The target is a bacterial glycine cleavage system H protein, the small lipoyl-bearing carrier of that enzyme system.

Target sequence: MGEERLRFSEDHVWVLVDGDVARLGITDFAQEQLGQIDEVNLTDADTYVDAGDSFGEIESQKAVAELISPISGTIINVNENVIDDPSLINTDPFGKGWLVEIEISDPDELEELMTEEEYEEFIEEE

The site of interest combines a stretch of target strands running from E57 to I68, a helical patch formed by F29, A30, Q33 and L34, and the neighbouring D11, H12 and F122. The binder is a 66-residue minibinder.

Starting sequence: PLPIDLTGLDDDEEILDGIERAVRRNPRERVLAIRVPRDPLYLLFRIRARFPGYRLRVRSRRYSSR

Modelled complex:
Amino acid sequence: MGEERLRFSEDHVWVLVDGDVARLGITDFAQEQLGQIDEVNLTDADTYVDAGDSFGEIESQKAVAELISPISGTIINVNENVIDDPSLINTDPFGKGWLVEIEISDPDELEELMTEEEYEEFIEEE
Amino acid sequence: PLPIDLTGLDDDEEILDGIERAVRRNPRERVLAIRVPRDPLYLLFRIRARFPGYRLRVRSRRYSSR
């Protein structure tokens, strides 16, 4: 199994951890709330972000929103496919719709994130 | 649309209260053009949840300055 841990933030970002690398995207709930996504802009690779910093923005017909990293680290990969075709975020948010990969600098931050069950409770309360 | 400039506020509850006040004063407006200092997904979704009958155009200062 290549999947080690899946975690979720209050900013509706999922985090899939594989060793020292985390893959980030937005949740199925978030893409449903945004509607059709027209554009995504992502911070360049080799950029360091702190937890709570923006790593990009996403634009739908309804709004433009900042994408907030739940973890600190260096962005090592950016998904050029979603830049070219933002609808991948709508159709496959956990797969082809991934956004960036971060080399994790502070693994303790992962302990602050929600499990899938906790996240499902969180979005029910909103 | 009703323009609502809240870029001077940095607290979510103050932002939500500011929107509520603006919509109360303009009861026939149904499209809101809201500017905020930051527009993370959690704030956007809180605004949508509080004002469900409205069409929202939410922009942050950082991303609206192209």

Every structure and effect here comes from a model that predicts the complex and rates its interface, not from measurement. Each trial mutates the best design so far, called the template, and is compared with it. Mutations are always in the binder.

## Trial 1: P40→N, L41→Y and Y42→T

Three consecutive residues in the binder's second helix change together. The starting design has no reliable placement on the target, so the old side chains have no contacts we can assign. The variant is predicted to bind worse and is dropped. Its placement is just as uncertain, leaving no structural explanation and no way to separate the mutations.

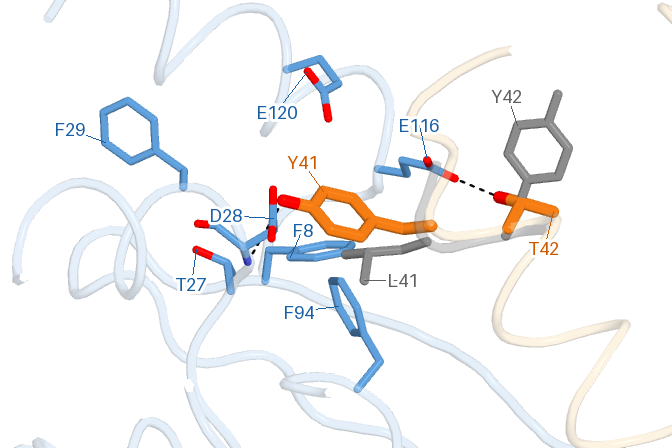
L41→Y and Y42→T with target residues including F8, F29 and F94; in the close-ups, old side chains are gray, new ones orange and target residues blue. The close-ups each come from a single predicted structure, whose polar contacts are dashed; some don't hold up in repeat predictions, and the text doesn't count them.

## Trial 2: L41→E

The same leucine, still without defined partners, becomes a glutamate. Computed binding goes down, and the starting design remains the template. A charge has replaced a hydrocarbon, but neither complex is defined well enough to show why that matters.

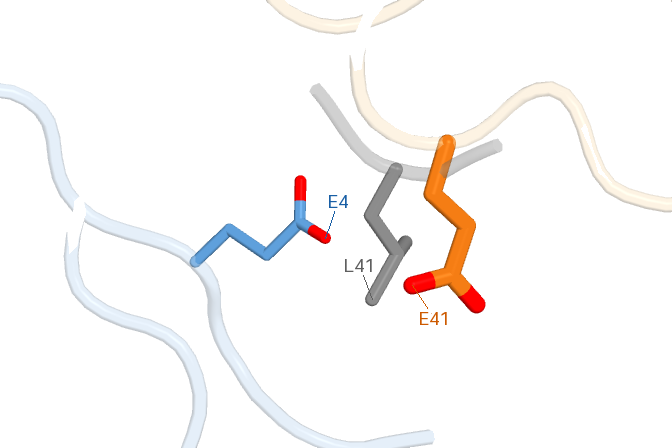
L41→E, shown with target E4.

## Trial 3: D39→N

D39 lies in the binder loop just before the second helix, and its contacts are likewise unknown. Changing it to asparagine is predicted to stabilize the complex, and this variant becomes the template.

The binder now settles in a definite position. N39 hydrogen-bonds to the backbone of target V64, while its own backbone bonds to target E66, including a main-chain pairing. Asparagine keeps the shape of aspartate but loses the charge and adds a hydrogen-bond donor, which probably suits a strand edge in acidic surroundings.

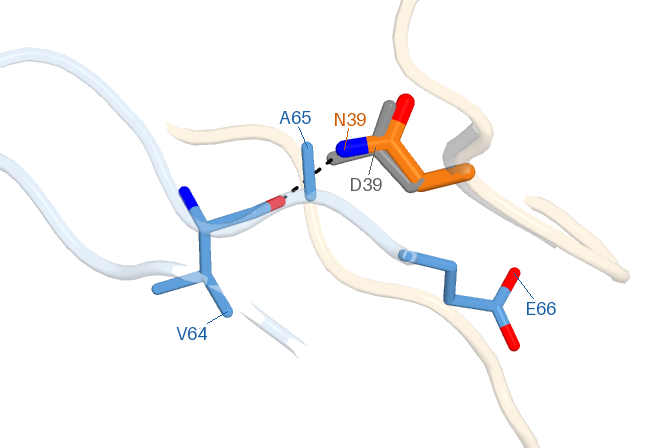
D39→N beside target V64, A65 and E66.

## Trial 4: L44→T, F45→I and V58→H

In the second helix, L44 rests on target A63, and F45 sits among target H12, F29, A30, Q33 and L34. V58, in the binder's third strand, only grazes target V64. The triple mutant is predicted to bind far worse and is discarded. It no longer docks reliably. Putting smaller, β-branched residues into the helix could cost both packing and helix stability, though no single mutation can be blamed.

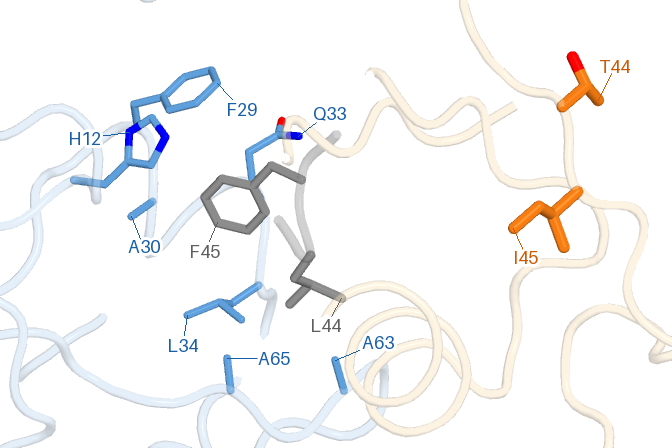
F45→I and L44→T with target H12, F29, L34, A63 and their neighbours.

## Trial 5: Y63→L

Y63, in the loop near the binder's C terminus, lies against target E57 and E66. With leucine there, computed binding is essentially unchanged, and the template keeps its tyrosine. L63 still meets target E57 and touches V64 in place of E66, so the aromatic ring appears dispensable.

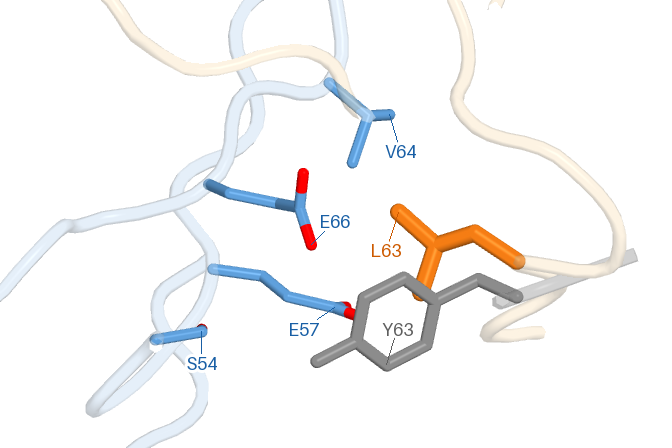
Y63→L near target S54, E57, V64 and E66.

## Trial 6: F45→R

Here F45 changes alone, exchanging the ring that contacts target H12 and the helical patch for an arginine. This is predicted to destabilize the complex severely, and F45 stays. The model can no longer place the binder with confidence. A flexible chain ending in a charge is probably a poor match for the nonpolar surfaces of target F29, A30 and L34.

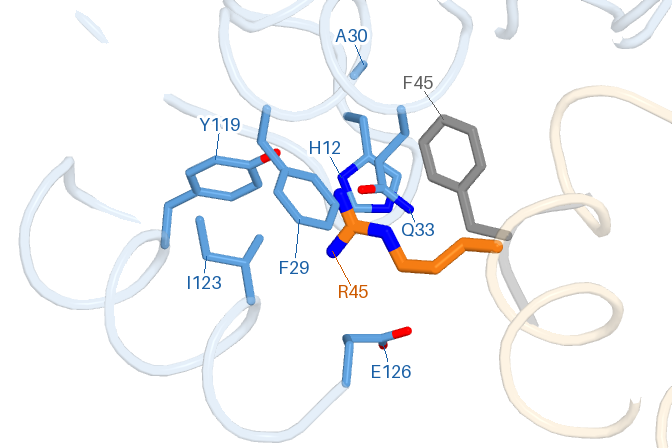
F45→R among target residues including H12, F29, A30 and Q33.

## Trial 7: F45→H

Histidine puts a different flat ring where F45 meets target H12 and the helical patch. The variant is predicted to bind worse and is not kept. Its position on the target is uncertain, although the penalty is milder than with arginine. Ring shape may preserve something, but a smaller, more polar ring seems unable to stand in for phenylalanine.

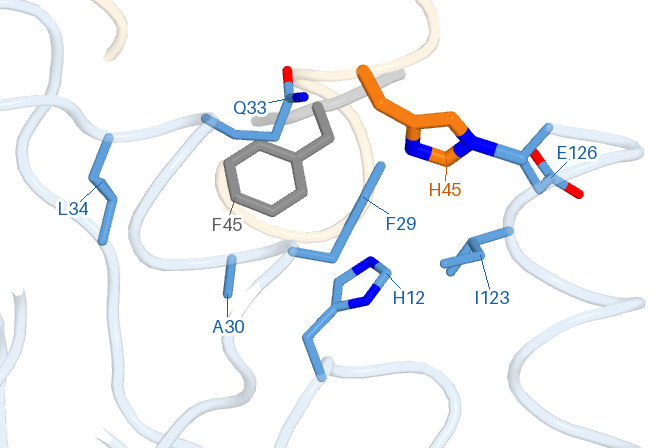
F45→H with target H12, F29, A30, Q33 and L34.

## Trial 8: L41→N, Y42→N and F45→A

Binder L41 and Y42 both hydrogen-bond through their backbones to target D11. L41 also nestles against target H12, L34 and A65, Y42 leans on D11, and F45 covers the helical patch. Computed binding falls sharply when all three are replaced, so the template stands. No dependable docking remains, plausibly because so much of the helix's nonpolar face is removed at once.

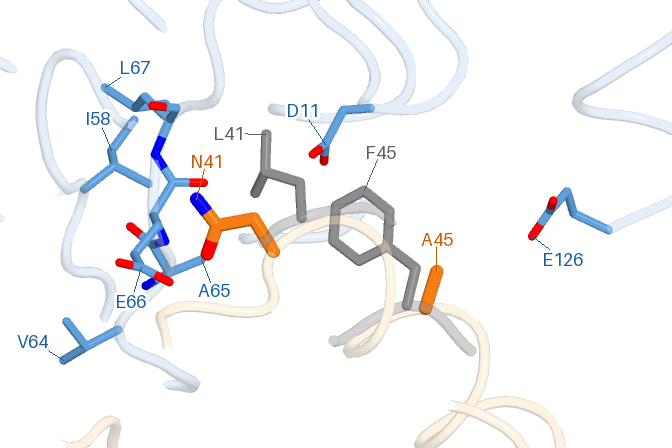
L41→N and F45→A with target residues including D11, V64, A65 and E66.

## Trial 9: P40→R

P40 sits at the beginning of the second helix and touches target I68. The arginine variant is predicted to bind much worse and is set aside. It has no trustworthy contacts to inspect. Proline is well suited to a helix's first turn and offers a compact nonpolar surface, and arginine may forfeit both advantages.

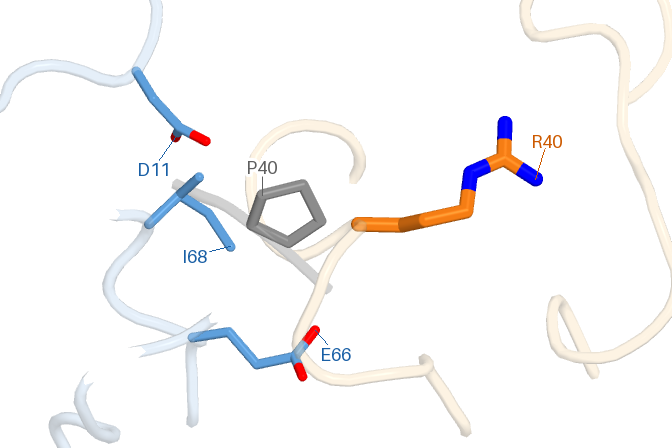
P40→R beside target D11, E66 and I68.

## Trial 10: F45→K

Lysine now replaces the phenylalanine lodged against target H12, F29, A30, Q33 and L34. Computed binding drops steeply, and F45 is retained. Once again the binder lacks a clear placement. Taken with arginine and histidine, this suggests that the patch prefers a large hydrophobic group, and that the target's overall acidity does not make a positive charge welcome here.

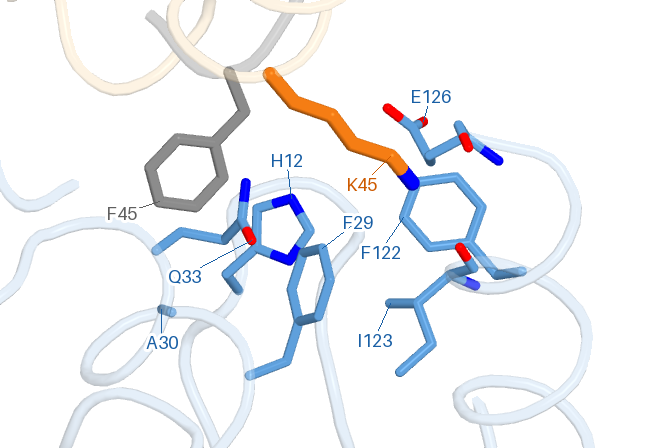
F45→K among target residues including H12, F29, Q33 and F122.

## Trial 11: L41→E

The mutation from trial 2 returns in a template where L41 has visible partners: target H12, L34 and A65 around its side chain, and D11 at its backbone. It is predicted to destabilize the complex greatly and is rejected. The docking becomes uncertain. In the template's arrangement, the carboxylate would be partly buried and close to target D11, so desolvation and repulsion are both likely costs.

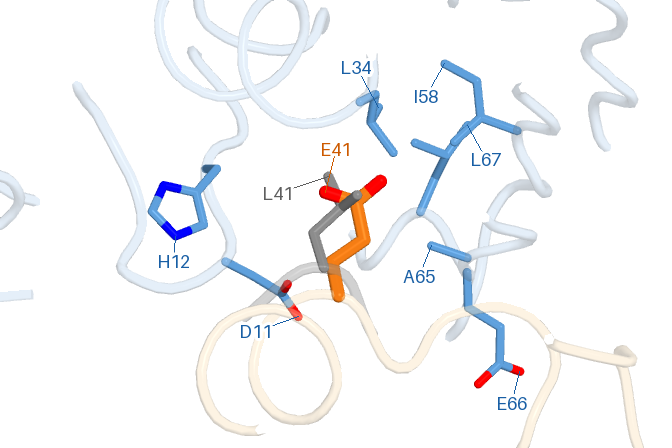
L41→E with target D11, H12, L34, A65 and nearby residues.

## Trial 12: R48→Q

R48, farther along the second helix, hydrogen-bonds to the backbone of target Q33 but also brings its positive charge close to target K62. The glutamine variant is predicted to bind better and becomes the template, carrying N39 with it.

Q48 only brushes target Q33 and K62. Elsewhere, binder V58 gains a main-chain hydrogen bond with target K62, and binder R62 forms a salt bridge with target E66. Relieving the repulsion probably lets the binder's strand settle closer, outweighing the lost bond.

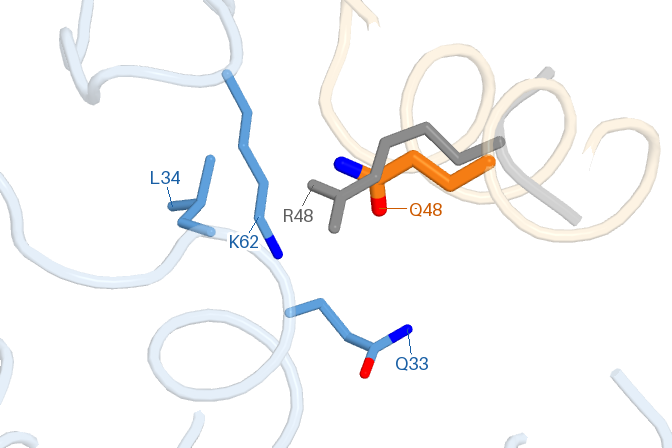
R48→Q next to target Q33, L34 and K62.

## Trial 13: E14→A, N39→Y and R57→I

E14, in the binder's first helix, has no persistent contact with the target. N39 bonds to target V64 and E66, and R57, in the third strand, lightly touches target Q61 and K62. Together the mutations send computed binding far down, and the template is unchanged.

Y39 keeps the backbone bonds to target E66 but lies against V64 without hydrogen-bonding to it. Neither A14 nor I57 makes steady contact. Binder V58 loses its pairing with target K62 and V64, while binder R38 gains a bond to the backbone of target G52. Weakened strand pairing is a plausible cause, though this trial cannot assign it to one mutation.

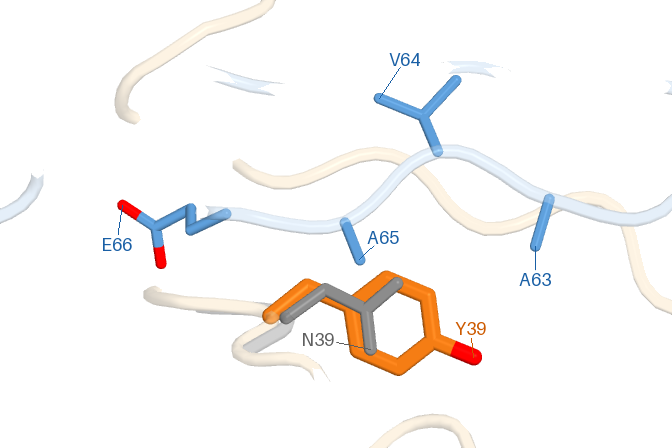
N39→Y against target A63, V64, A65 and E66.

## Trial 14: N39→Y

This time the asparagine that bonds to target V64 and E66 is the only residue changed. The variant is predicted to bind worse, so N39 stays.

Y39 holds on to target E66 through its backbone, but the bond to V64 is gone. Binder V58 again loses its pairing and binder R38 again reaches target G52; the salt bridge from binder R62 to target E66 also disappears. The bulky ring apparently suffices to disturb the strand. The larger loss in trial 13 suggests that E14→A, R57→I or both added a cost in that setting.

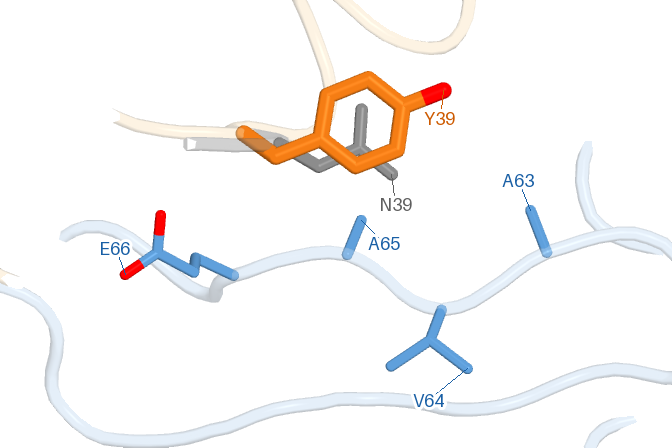
The single mutation N39→Y beside target A63 through E66.

## Trial 15: G8→D, L56→I and R57→I

G8 is a binder loop residue with no steady target partner. In the third strand, L56 just reaches target K62, and R57 skims target Q61 and K62. This combination is predicted to bind far better, and all three mutations enter the template.

The binder shifts on the target. I56 pairs its backbone with target K62 and V64, and I57 lies against V64, while D8 makes no lasting contact. Binder N39 now touches target D11, P40 meets target E66, and Y42 reaches target F122. In exchange, N39 gives up its bond to target V64 and its main-chain pairing with E66, and binder R38 loses a salt bridge to that glutamate.

β-branched isoleucines favor an extended backbone, which may help the strand align with the target's edge. Still, the credit belongs to the set, and R57→I was also present in the poorly rated variant of trial 13.

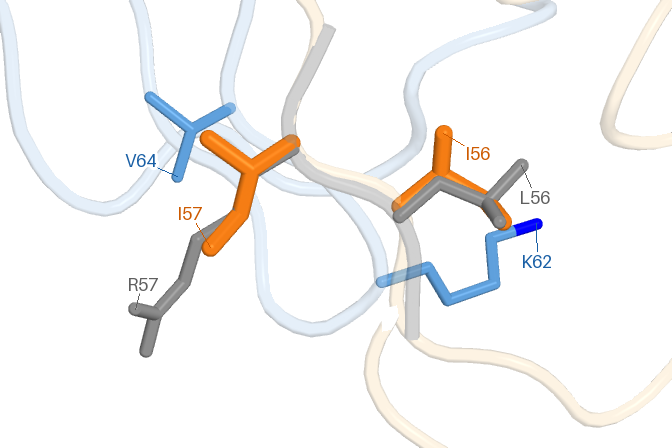
L56→I and R57→I alongside target K62 and V64.

## Trial 16: L41→N

In the shifted arrangement, L41 contacts target L34 and keeps its backbone bond to target D11. Asparagine here is predicted to destabilize the complex strongly, and leucine is retained.

The variant has no shortage of polar contacts. N41 touches target D11, bonds through its backbone to D11 and H12, and bonds to the backbone of target E66. Binder N39 and Q48 gain bonds to target D11 and Q33, respectively. However, the contact from position 41 to target L34 is lost, as are the backbone bonds from Y42 to target D11 and from V58 to target E66. The new hydrogen bonds seem unable to repay the lost packing and pairing.

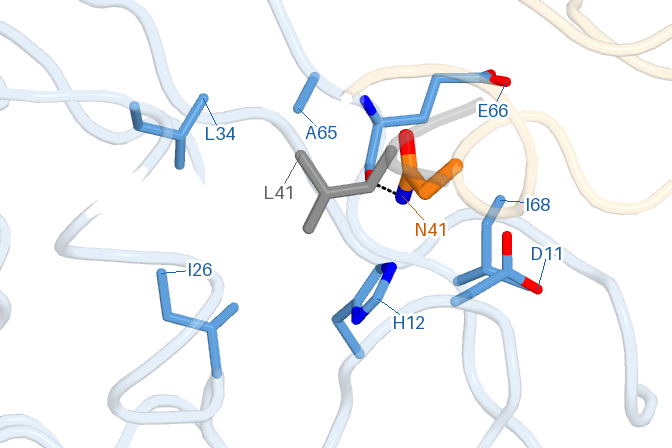
L41→N with target residues including D11, H12, L34 and E66.

## Trial 17: L41→E, V58→I and R59→M

L41 engages target L34 and D11 as before. In the binder's strand, V58 pairs with the backbone of target V64 and E66, while R59 forms a salt bridge with target E57 and lies along E66. Computed binding goes down heavily, and the variant is dropped. It cannot be positioned reliably. L41→E is the natural suspect after trials 2 and 11, but removing the salt bridge or enlarging V58 may contribute.

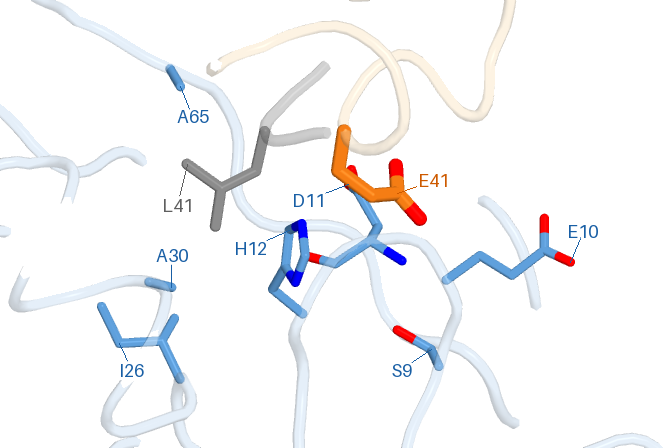
L41→E near target residues including D11, H12, I26 and A65.

## The resulting design

The best design is the one from trial 15, carrying G8→D, D39→N, R48→Q, L56→I and R57→I. It is predicted to bind far better than the start, with a confidently modelled interface.

Final sequence: PLPIDLTDLDDDEEILDGIERAVRRNPRERVLAIRVPRNPLYLLFRIQARFPGYRIIVRSRRYSSR

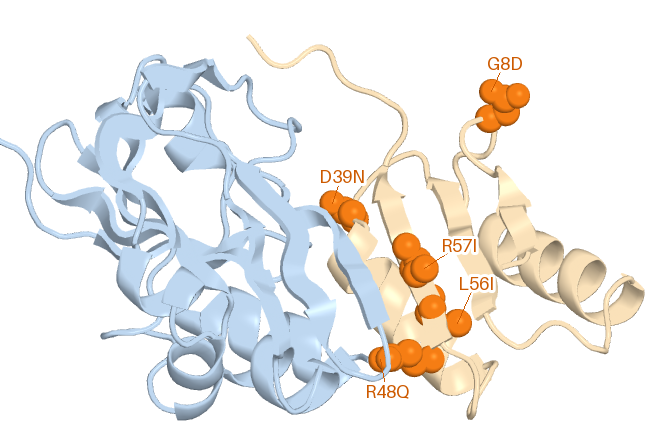
The whole final complex, with the target pale blue, the binder pale orange and side chains that differ from the start as orange spheres.

## What this target wants from a binder

The predictions favor a helix with a hydrophobic face. Binder F45 covers target H12 and the helical patch, L41 meets target L34, P40 rests on target E66 and I68, and L44 and Y42 reach target A63 and F122, respectively. The backbone at binder positions 41 and 42 bonds to target D11. Single mutations give the clearest support for proline at 40, leucine at 41 and phenylalanine at 45, where every polar or charged replacement tried lowers computed binding.

They also favor a strand that pairs with the backbone of target K62, V64 and E66, here built from the β-branched I56, I57 and V58. At its ends, binder R55 and R59 form salt bridges with target E59 and E57, respectively, and binder S60 hydrogen-bonds to target E66, though none of these residues is tested alone.

Around that core, the predictions prefer neutral amides: asparagine over aspartate or bulky tyrosine at binder position 39, and glutamine over arginine at 48, near target K62. They argue against placing like charges together, disturbing the strand pairing, or trading hydrophobic packing for extra hydrogen bonds.